# Mutating a nanobody against a Streptomyces DUF1349 protein

Target, a DUF1349 domain-containing protein from Streptomyces (possibly a single domain of it): MTFEGDYREQYDQAGLYLRLDARNWIKTGVEYVDGHQQLSAVVTRDVSDWNVVPLDRITESPAPVTVEMQREGDHVTIRYGTGGEEPHTLLRLAYFPPGRPAQAGIMCASPDGKGFTARFTGLRLETP

Starting nanobody (VHH), 116 residues: QVQLVESGGGLVQPRGSLRLSCAASGFRISRFQASWYRQAPGKEREMVSTIVFFLGMTNYSDSVKGRFTISRDNAKNTVYLHMNSLKPEDTAVYYCNADYGRGYPWGQGTQVTVSS

In silico complex, binder last:
């Protein structure tokens, strides 16, 4: 999935999620923090752990961002691309409980702000 | 500077109701998720309810499902636990906790006592 947003307020965010329930999910996407766009993966199994890539340190032109989540067995692999590139760069490999159906979707939020616009293209859901 | 403060606990009769509040300062509580936990004397802390803001999802332990409701007021930077049909086994110290992306702050707790 490829997306971009007019992020302008603290914690404006857009991306993908994969969820089993409220205590077991993965979120990946862009969040606007302290005036900068950061790409993150958040993996939650009762508690969350995080990894972050500050996009302004890896490219001058991050938008649009493309992300892919691939569930296989007991793990999920997250890859990304910037500037419209295909998502070939590894962001995260994470354990994800097998044996339960998961829901996937897109998300955006403006927790501290008054809203913003995100544009999503190329959403694909493929099952093995 | 990051702080969670619980309030609203007290003594209540069985089948009564109570609303707990968890006020955040120094961070935005609705960035990711917040949870209520409880700990009765001599027992381990257990999850009661969780809200995941960006998913619009809530979860409840089986022991409180249908009786408790987690909710929020983003303008007040506060999460609530609405407790109905209270039972003596709900007696515990109730804690809130949040993930705000840079830590997992906990509040000090508020005592709820359900007795006849």
């Amino acid at each position: 999935m490829t997306f971009e947003g007019d992020y302008r307020e603290q914690y404006d965010q857009a991306g993908l999620y994969l969820r089993l329930d409220a205590r077991n999910w993965i979120k990946t996407g862009v969040e606007y923090v302290d005036g900068h766009q950061q790409l993150s993966a958040v993996v939650t199994r009762d508690v969350s752990d995080w990894n972050v890539v500050p996009l302004d340190r890896i490219t001058e032109s991050p938008a649009p961002v493309t992300v892919e989540m691939q569930r296989e067995g007991d793990h999920v692999t997250i890859r990304y691309g910037t500037g419209g590139e295909e998502p070939h760069t590894l962001l995260r490999l994470a354990y994800f409980p097998p044996g339960r159906p998961a829901q996937a979707g897109i998300m955006c939020a403006s927790p501290d702000g008054k809203g913003f616009t995100a544009r999503f293209t190329g959403l694909r859901l493929e099952t093995p | 500077q990051v702080q969670l403060v619980e309030s609203g606990g007290g003594l209540v009769q069985p089948r009564g109701s109570l609303r707990l509040s968890c006020a955040a300062s120094g961070f935005r509580i609705s960035r990711f998720q917040a949870s209520w936990y409880r700990q009765a004397p001599g027992k381990e802390r257990e999850m009661v309810s969780t809200i995941v803001f960006f998913l619009g999802m809530t979860n409840y332990s089986d022991s409180v499902k249908g009786r408790f409701t987690i909710s929020r007021d983003n303008a007040k930077n506060t999460v609530y636990l609405h407790m109905n049909s209270l039972k003596p086994e709900d007696t515990a110290v109730y804690y809130c906790n949040a993930d705000y992306g840079r830590g997992y702050p906990w509040g000090q707790g508020t005592q709820v006592t359900v007795s006849s």

The target site spanned strand residues, including Tyr17, Arg19, Trp25, Lys27, Glu31, Val42, Ser48 and Trp50, and loop residues, including Ala22, Arg23, Asp46 and Pro111. Numbering is sequential along each chain and follows no antibody scheme.

All structures were modelled, and every binding outcome is a prediction from those models rather than a measurement. Each candidate was made from and compared with the parent sequence, the best design so far, which changed only where stated. The starting nanobody had no reliable pose on the target.

## Candidate 1

Consider Met57→Ala in CDR2, which was predicted to leave binding about unchanged. The small alanine only grazed the target's Arg19. With no dependable parent pose, what the methionine had contributed was unknown.

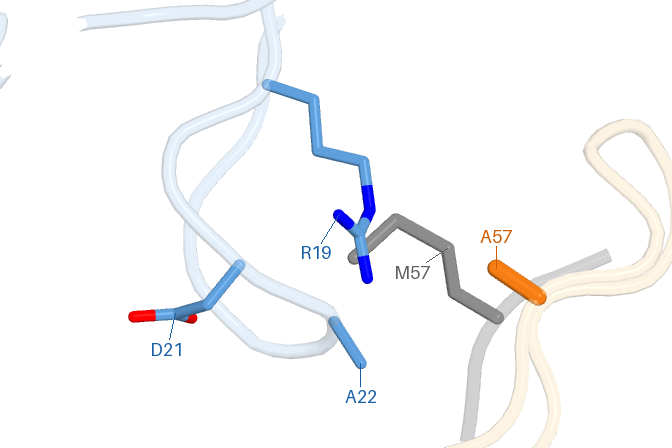
Met57→Ala near target Arg19, Asp21 and Ala22, with the old side chain gray, the new one orange and target residues blue. The close-ups each come from a single predicted structure, whose polar contacts are dashed; the description keeps to bonds found in a majority of the models.

## Candidate 2

The variant with Arg31→Asp in CDR1 and Gly101→Lys in CDR3 probably bound the target worse, by prediction. One mutation reversed a charge and the other added one. Neither parent nor variant docked reliably, so contacts offered no explanation.

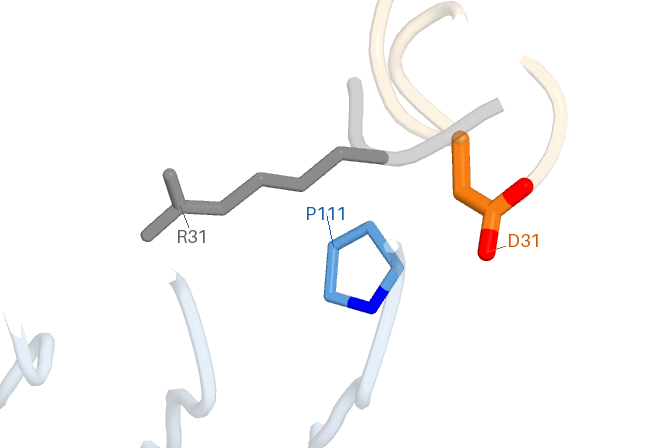
Arg31→Asp near target Pro111, with the old binder laid onto the new pose.

## Candidate 3

After Leu55→Phe and Asn59→Asp, both in CDR2, the nanobody was expected to bind much as before. Phe55 lay against the target's Tyr17, Arg19 and Trp25, a surface suited to a hydrophobic ring, and Asp59 formed a salt bridge with target Arg23. These plausible contacts brought no overall gain, and neither mutation was kept.

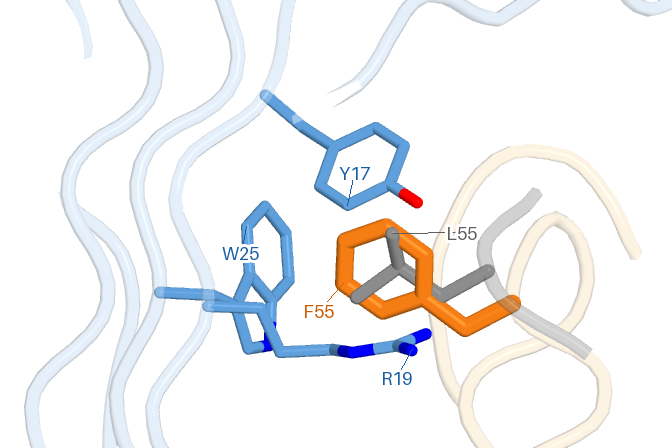
Leu55→Phe beside target Tyr17, Arg19 and Trp25.

## Candidate 4

Against the target, the Val52→Trp variant was predicted to perform worse than the parent sequence. The large indole may have been too bulky for this CDR2 position, though no trustworthy pose was available to show a clash.

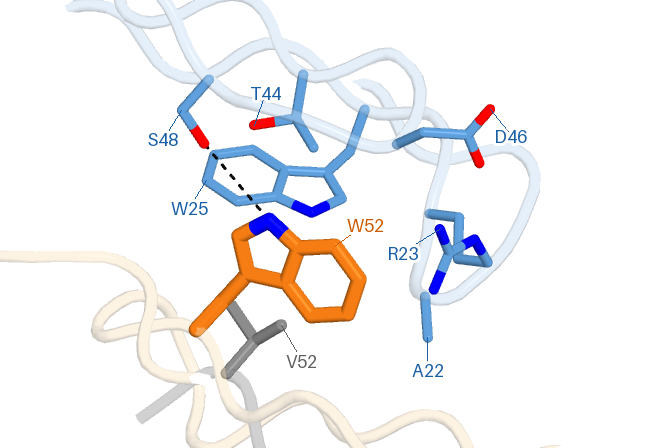
Val52→Trp with target residues including Ala22, Arg23 and Trp25.

## Candidate 5

Consider Leu55→Gln in CDR2 with Tyr104→Trp in CDR3, which together weakened predicted binding. Glutamine put a polar amide where Phe55 had earlier met the target's aromatic residues, which may have been unfavorable. However, the pose stayed unresolved, and the larger ring at binder position 104 could equally have been responsible.

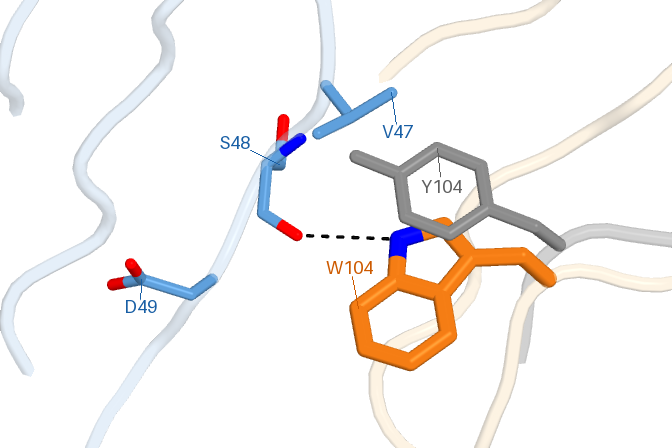
Tyr104→Trp near target Val47, Ser48 and Asp49.

## Candidate 6

The variant with Arg31→Ile and Phe32→Ala in CDR1 probably bound worse, according to the model. It gave up a positive charge and an aromatic ring at neighboring positions. Docking remained uncertain, leaving the decline unexplained.

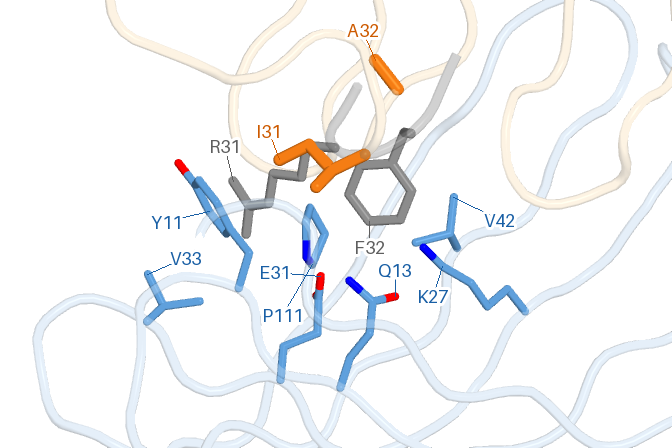
Arg31→Ile and Phe32→Ala with target residues including Tyr11, Lys27, Glu31 and Pro111.

## Candidate 7

After Val52→Thr and Leu55→Ile in CDR2, the nanobody was expected to bind more loosely. Threonine replaced a methyl group with a hydroxyl, while isoleucine moved the side-chain branch next to the backbone. No reliable pose emerged to tell their effects apart.

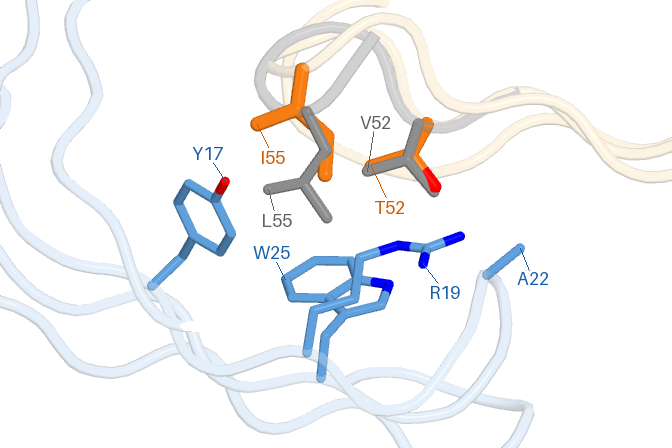
Leu55→Ile and Val52→Thr near target Tyr17, Arg19, Ala22 and Trp25.

## Candidate 8

Against the target, the variant with Gln33→Met in CDR1 and Gly101→Lys in CDR3 was predicted to outperform the parent sequence, and it became the new parent.

A defined pose appeared, with Met33 resting on the target's Trp25 and Thr44, where a flexible, nonpolar side chain could fit against the ring and the methyl group. Lys101 made no consistent contact. That pointed toward methionine as the useful change, although it was never tested alone.

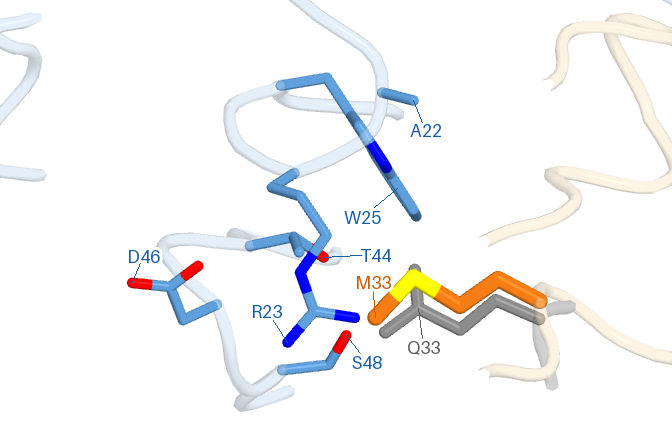
Gln33→Met with target residues including Arg23, Trp25, Thr44 and Asp46.

## Candidate 9

Consider Arg28→Tyr in CDR1 with Asp99→Thr, Tyr100→Phe and Arg102→Thr in CDR3, a combination that worsened predicted binding.

In the parent, Arg28 had lain against the target's Tyr11 and Asp112, forming a salt bridge with the latter. Binder Asp99 and Tyr100 had only brushed target Ser48 and Trp50, respectively, and Arg102 had no stable partner. The variant no longer docked reliably. Loss of the salt bridge was one possible cause among several.

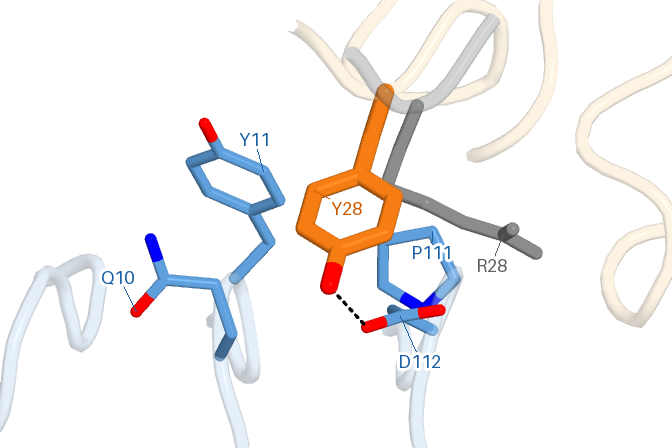
Arg28→Tyr near target Gln10, Tyr11, Pro111 and Asp112.

## Candidate 10

The variant with Arg31→Leu in CDR1 and Phe53→Ile in CDR2 probably bound better, by prediction, and both mutations were carried forward.

Binder Arg31 had contacted the target's Tyr11 and Trp50 and formed a salt bridge with target Glu31. Leucine gave up that bridge and sat against Tyr11 and Pro111, rings that suit a nonpolar neighbor. Position 53 made no lasting target contact with either side chain.

Elsewhere, binder Arg28 reached target Pro111, Met33 reached Arg23, and the Leu55 backbone gained a hydrogen bond to Arg19, while binder Phe32 left Lys27 and Val42. The gain may have reflected this wider reseating.

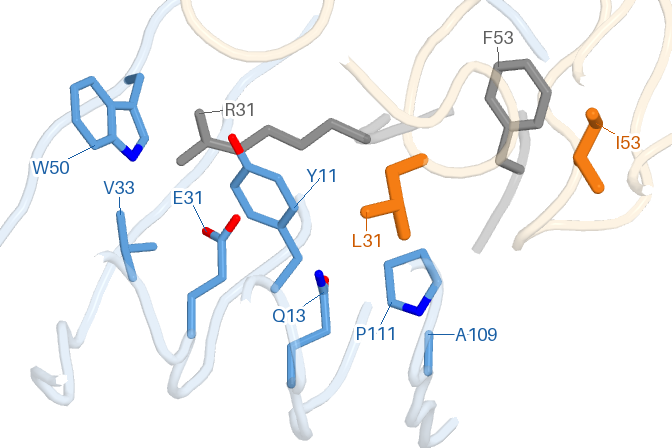
Arg31→Leu and Phe53→Ile with target residues including Tyr11, Glu31, Trp50 and Pro111.

## Candidate 11

After Gly56→Glu, Met57→Ala and Thr58→Ile in CDR2 and Asp99→Gln in CDR3, the nanobody was expected to bind more tightly. This became the parent sequence.

Gly56 had only skimmed the target's Arg19, whereas Glu56 hydrogen-bonded to it through the binder's backbone. Ala57 kept methionine's contacts with target Arg19 and Ala22 but lost Asp21, and position 58 still just grazed Ala22. Gln99, like the aspartate, met target Val47 and hydrogen-bonded to the Ser48 backbone, though it no longer packed against Ser48.

Binder Asn59 newly settled against target Asp21 and Ala22, hydrogen-bonding to the Ala22 backbone. The smaller Ala57 may have made room, but no single mutation could be credited.

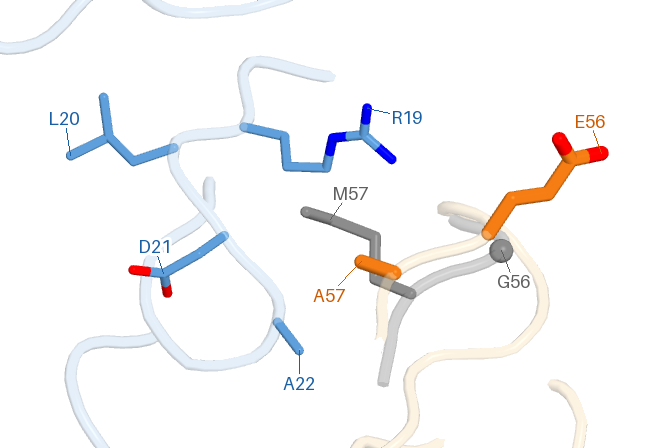
Met57→Ala and Gly56→Glu beside target Arg19, Leu20, Asp21 and Ala22.

## Candidate 12

Against the target, the variant with Ser35→His in CDR1 and Phe54→Glu in CDR2 was predicted to perform far worse than the parent sequence.

His35 preserved serine's hydrogen bond to the target's Arg23. Phe54 had covered target Trp25, Lys27 and Met107; glutamate kept Met107 and formed a salt bridge with Lys27, but left Trp25. Binder Met33 shifted from target Arg23 to Trp25, and Leu55 stopped packing against Arg19. A charge pair may have been a poor trade for aromatic packing, though the bulkier histidine could also have mattered.

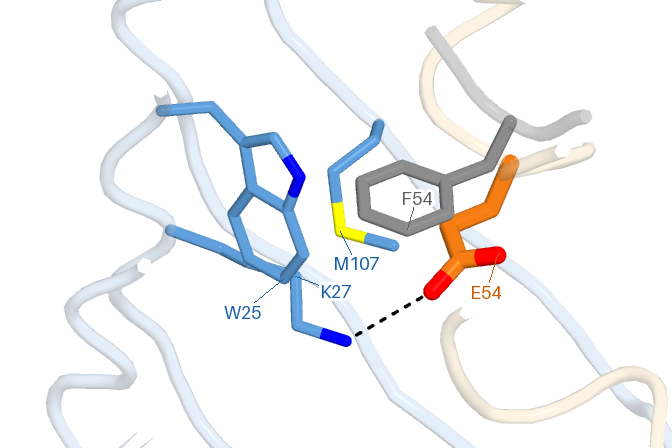
Phe54→Glu beside target Trp25, Lys27 and Met107.

## Candidate 13

Consider Leu55→Val in CDR2, which sharply weakened predicted binding. Leucine had nestled against the target's Tyr17, Arg19 and Trp25, with a backbone hydrogen bond to Arg19. With valine, the pose became unreliable.

Hydrophobicity alone was apparently insufficient. Valine is shorter and, like the isoleucine in candidate 7, branches next to the backbone. Leucine and the seemingly tolerated phenylalanine branch farther out, suggesting that reach and shape mattered.

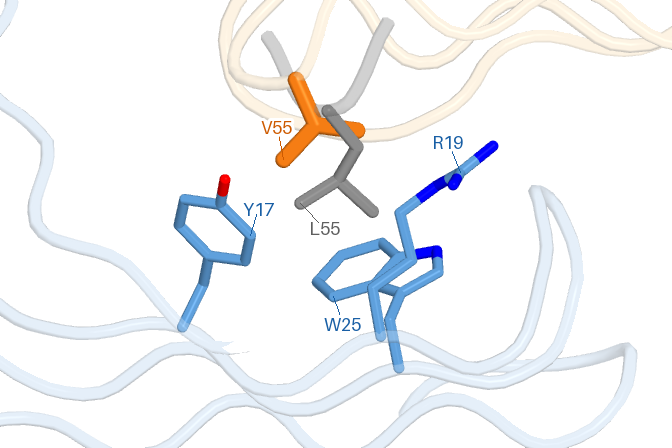
Leu55→Val beside target Tyr17, Arg19 and Trp25.

## Candidate 14

The variant with Thr50→Val and Phe54→Tyr in CDR2 probably bound far worse, according to the model, and had no dependable pose.

Thr50 had touched the target's Ala22 and Arg23 and hydrogen-bonded to Arg23, which valine's side chain cannot do. Tyrosine added a hydroxyl to the ring that had rested on target Trp25, Lys27 and Met107. Either a missing hydroxyl or a poorly accommodated one could have caused the drop.

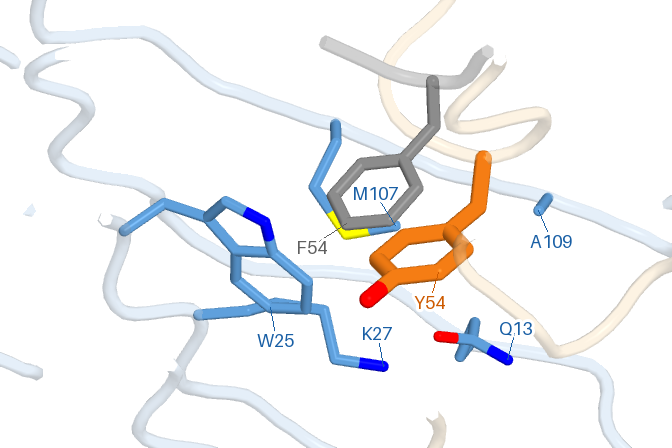
Phe54→Tyr with target residues including Trp25, Lys27 and Met107.

## Candidate 15

After Ser35→Val in CDR1, the nanobody was expected to bind much more loosely. Serine's hydrogen bond to the target's Arg23 gave way to a glancing contact. Arg23 also lost its hydrogen bond with the binder's framework Tyr37 and its packing with Met33, while binder Asn59 left target Asp21. The small hydroxyl thus seemed to hold Arg23 within a larger network.

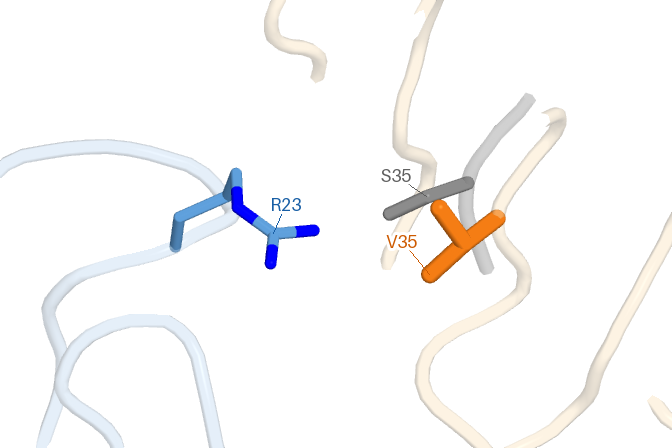
Ser35→Val beside target Arg23.

## Candidate 16

Against the target, the Ala34→Met variant was predicted to perform better than the parent sequence, and replaced it. Neither side chain at this CDR1 position made regular target contact, so contacts did not explain the gain. Position 34 usually faces the nanobody core, where methionine may have supported the neighboring Met33 and Ser35.

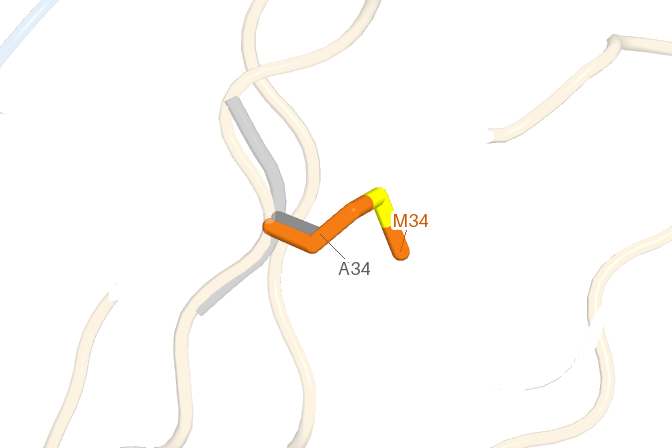
Ala34→Met, with no target residue close enough to be drawn.

## Candidate 17

Consider Val52→Thr, Phe54→Leu and Asn59→Arg in CDR2 with Tyr100→Asn in CDR3, which together greatly weakened predicted binding and left the pose uncertain.

All four altered working contacts. Binder Val52 had met target Ala22 and Trp25, and Phe54 had covered Trp25 and Lys27. Asn59 had adjoined target Asp21 and Ala22, bonding to the Ala22 backbone. Tyr100 had lain against target Lys27 and Val42 and hydrogen-bonded to Lys27. Removing two rings probably cost packing, but individual effects could not be separated.

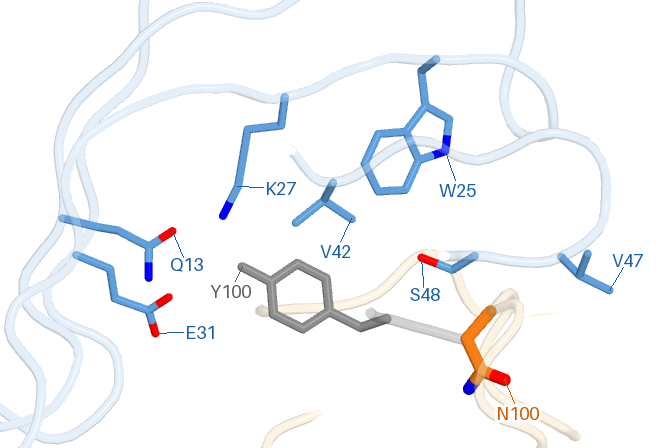
Tyr100→Asn near target Lys27, Glu31 and Val42, with the variant laid onto the earlier design's pose.

## Candidate 18

The variant with Met33→Gln in CDR1, Ala57→Met in CDR2, and Gln99→Asp and Lys101→Gly in CDR3 probably bound far worse, by prediction. All four restored starting residues.

Lys101 had by now formed a salt bridge with the target's Glu31, packed against Val42 and Trp50, and bonded to Ser48 through its backbone. Glycine merely brushed Ser48, Asp49 and Trp50. Gln33 exchanged methionine's packing on target Arg23, Thr44 and Asp46 for hydrogen bonds to Trp25 and the Asp46 backbone.

Met57 and Asp99 each touched more of the target, and binder Tyr100 gained a hydrogen bond to target Glu31, but binder Glu56 lost its bond to Arg19. The new contacts apparently could not offset the losses, although the reversions were not tested separately.

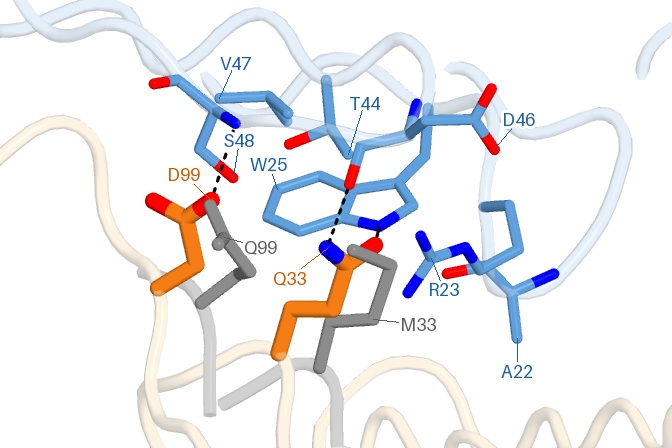
Met33→Gln and Gln99→Asp with target residues including Arg23, Trp25, Asp46 and Ser48.

## What the predictions favor

Candidate 16 was the best design overall, with a confident modelled interface and far better predicted binding than the start.

Its sequence: QVQLVESGGGLVQPRGSLRLSCAASGFRISLFMMSWYRQAPGKEREMVSTIVIFLEAINYSDSVKGRFTISRDNAKNTVYLHMNSLKPEDTAVYYCNAQYKRGYPWGQGTQVTVSS

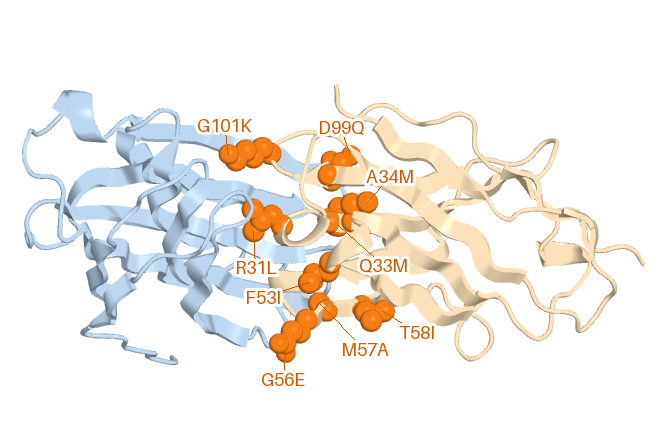
The whole final complex, with the target pale blue, the binder pale orange and side chains that differ from the start as orange spheres.

The predictions favor hydroxyl groups around the target's Arg23, supplied by binder Ser35, Tyr37 and Thr50, with Met33 and framework Met47 packed alongside. Around target Trp25, they favor nonpolar side chains of the right shape: Val52, Phe54 and Leu55, the last also reaching Tyr17 and Arg19. Single mutations gave the clearest support to Ser35, Leu55 and the noncontacting Met34.

The remaining preferences rest on combined mutations and modelled contacts. Along the target's Arg19 to Ala22, they include backbone hydrogen bonds from binder positions 55 and 56, a small Ala57 and the amide of Asn59. In CDR3, they include Gln99 bonding to the target's Ser48 backbone, aromatic Tyr100 at Lys27, and a long, positive Lys101 at Glu31. Binder Arg28 and nonpolar Leu31 cover target Pro111.

The predictions disfavor valine at binder positions 35 and 55 and tryptophan at 52. Less directly, they argue against replacing Phe54, removing the Thr50 hydroxyl, or trading hydrophobic packing for an extra salt bridge or hydrogen bond.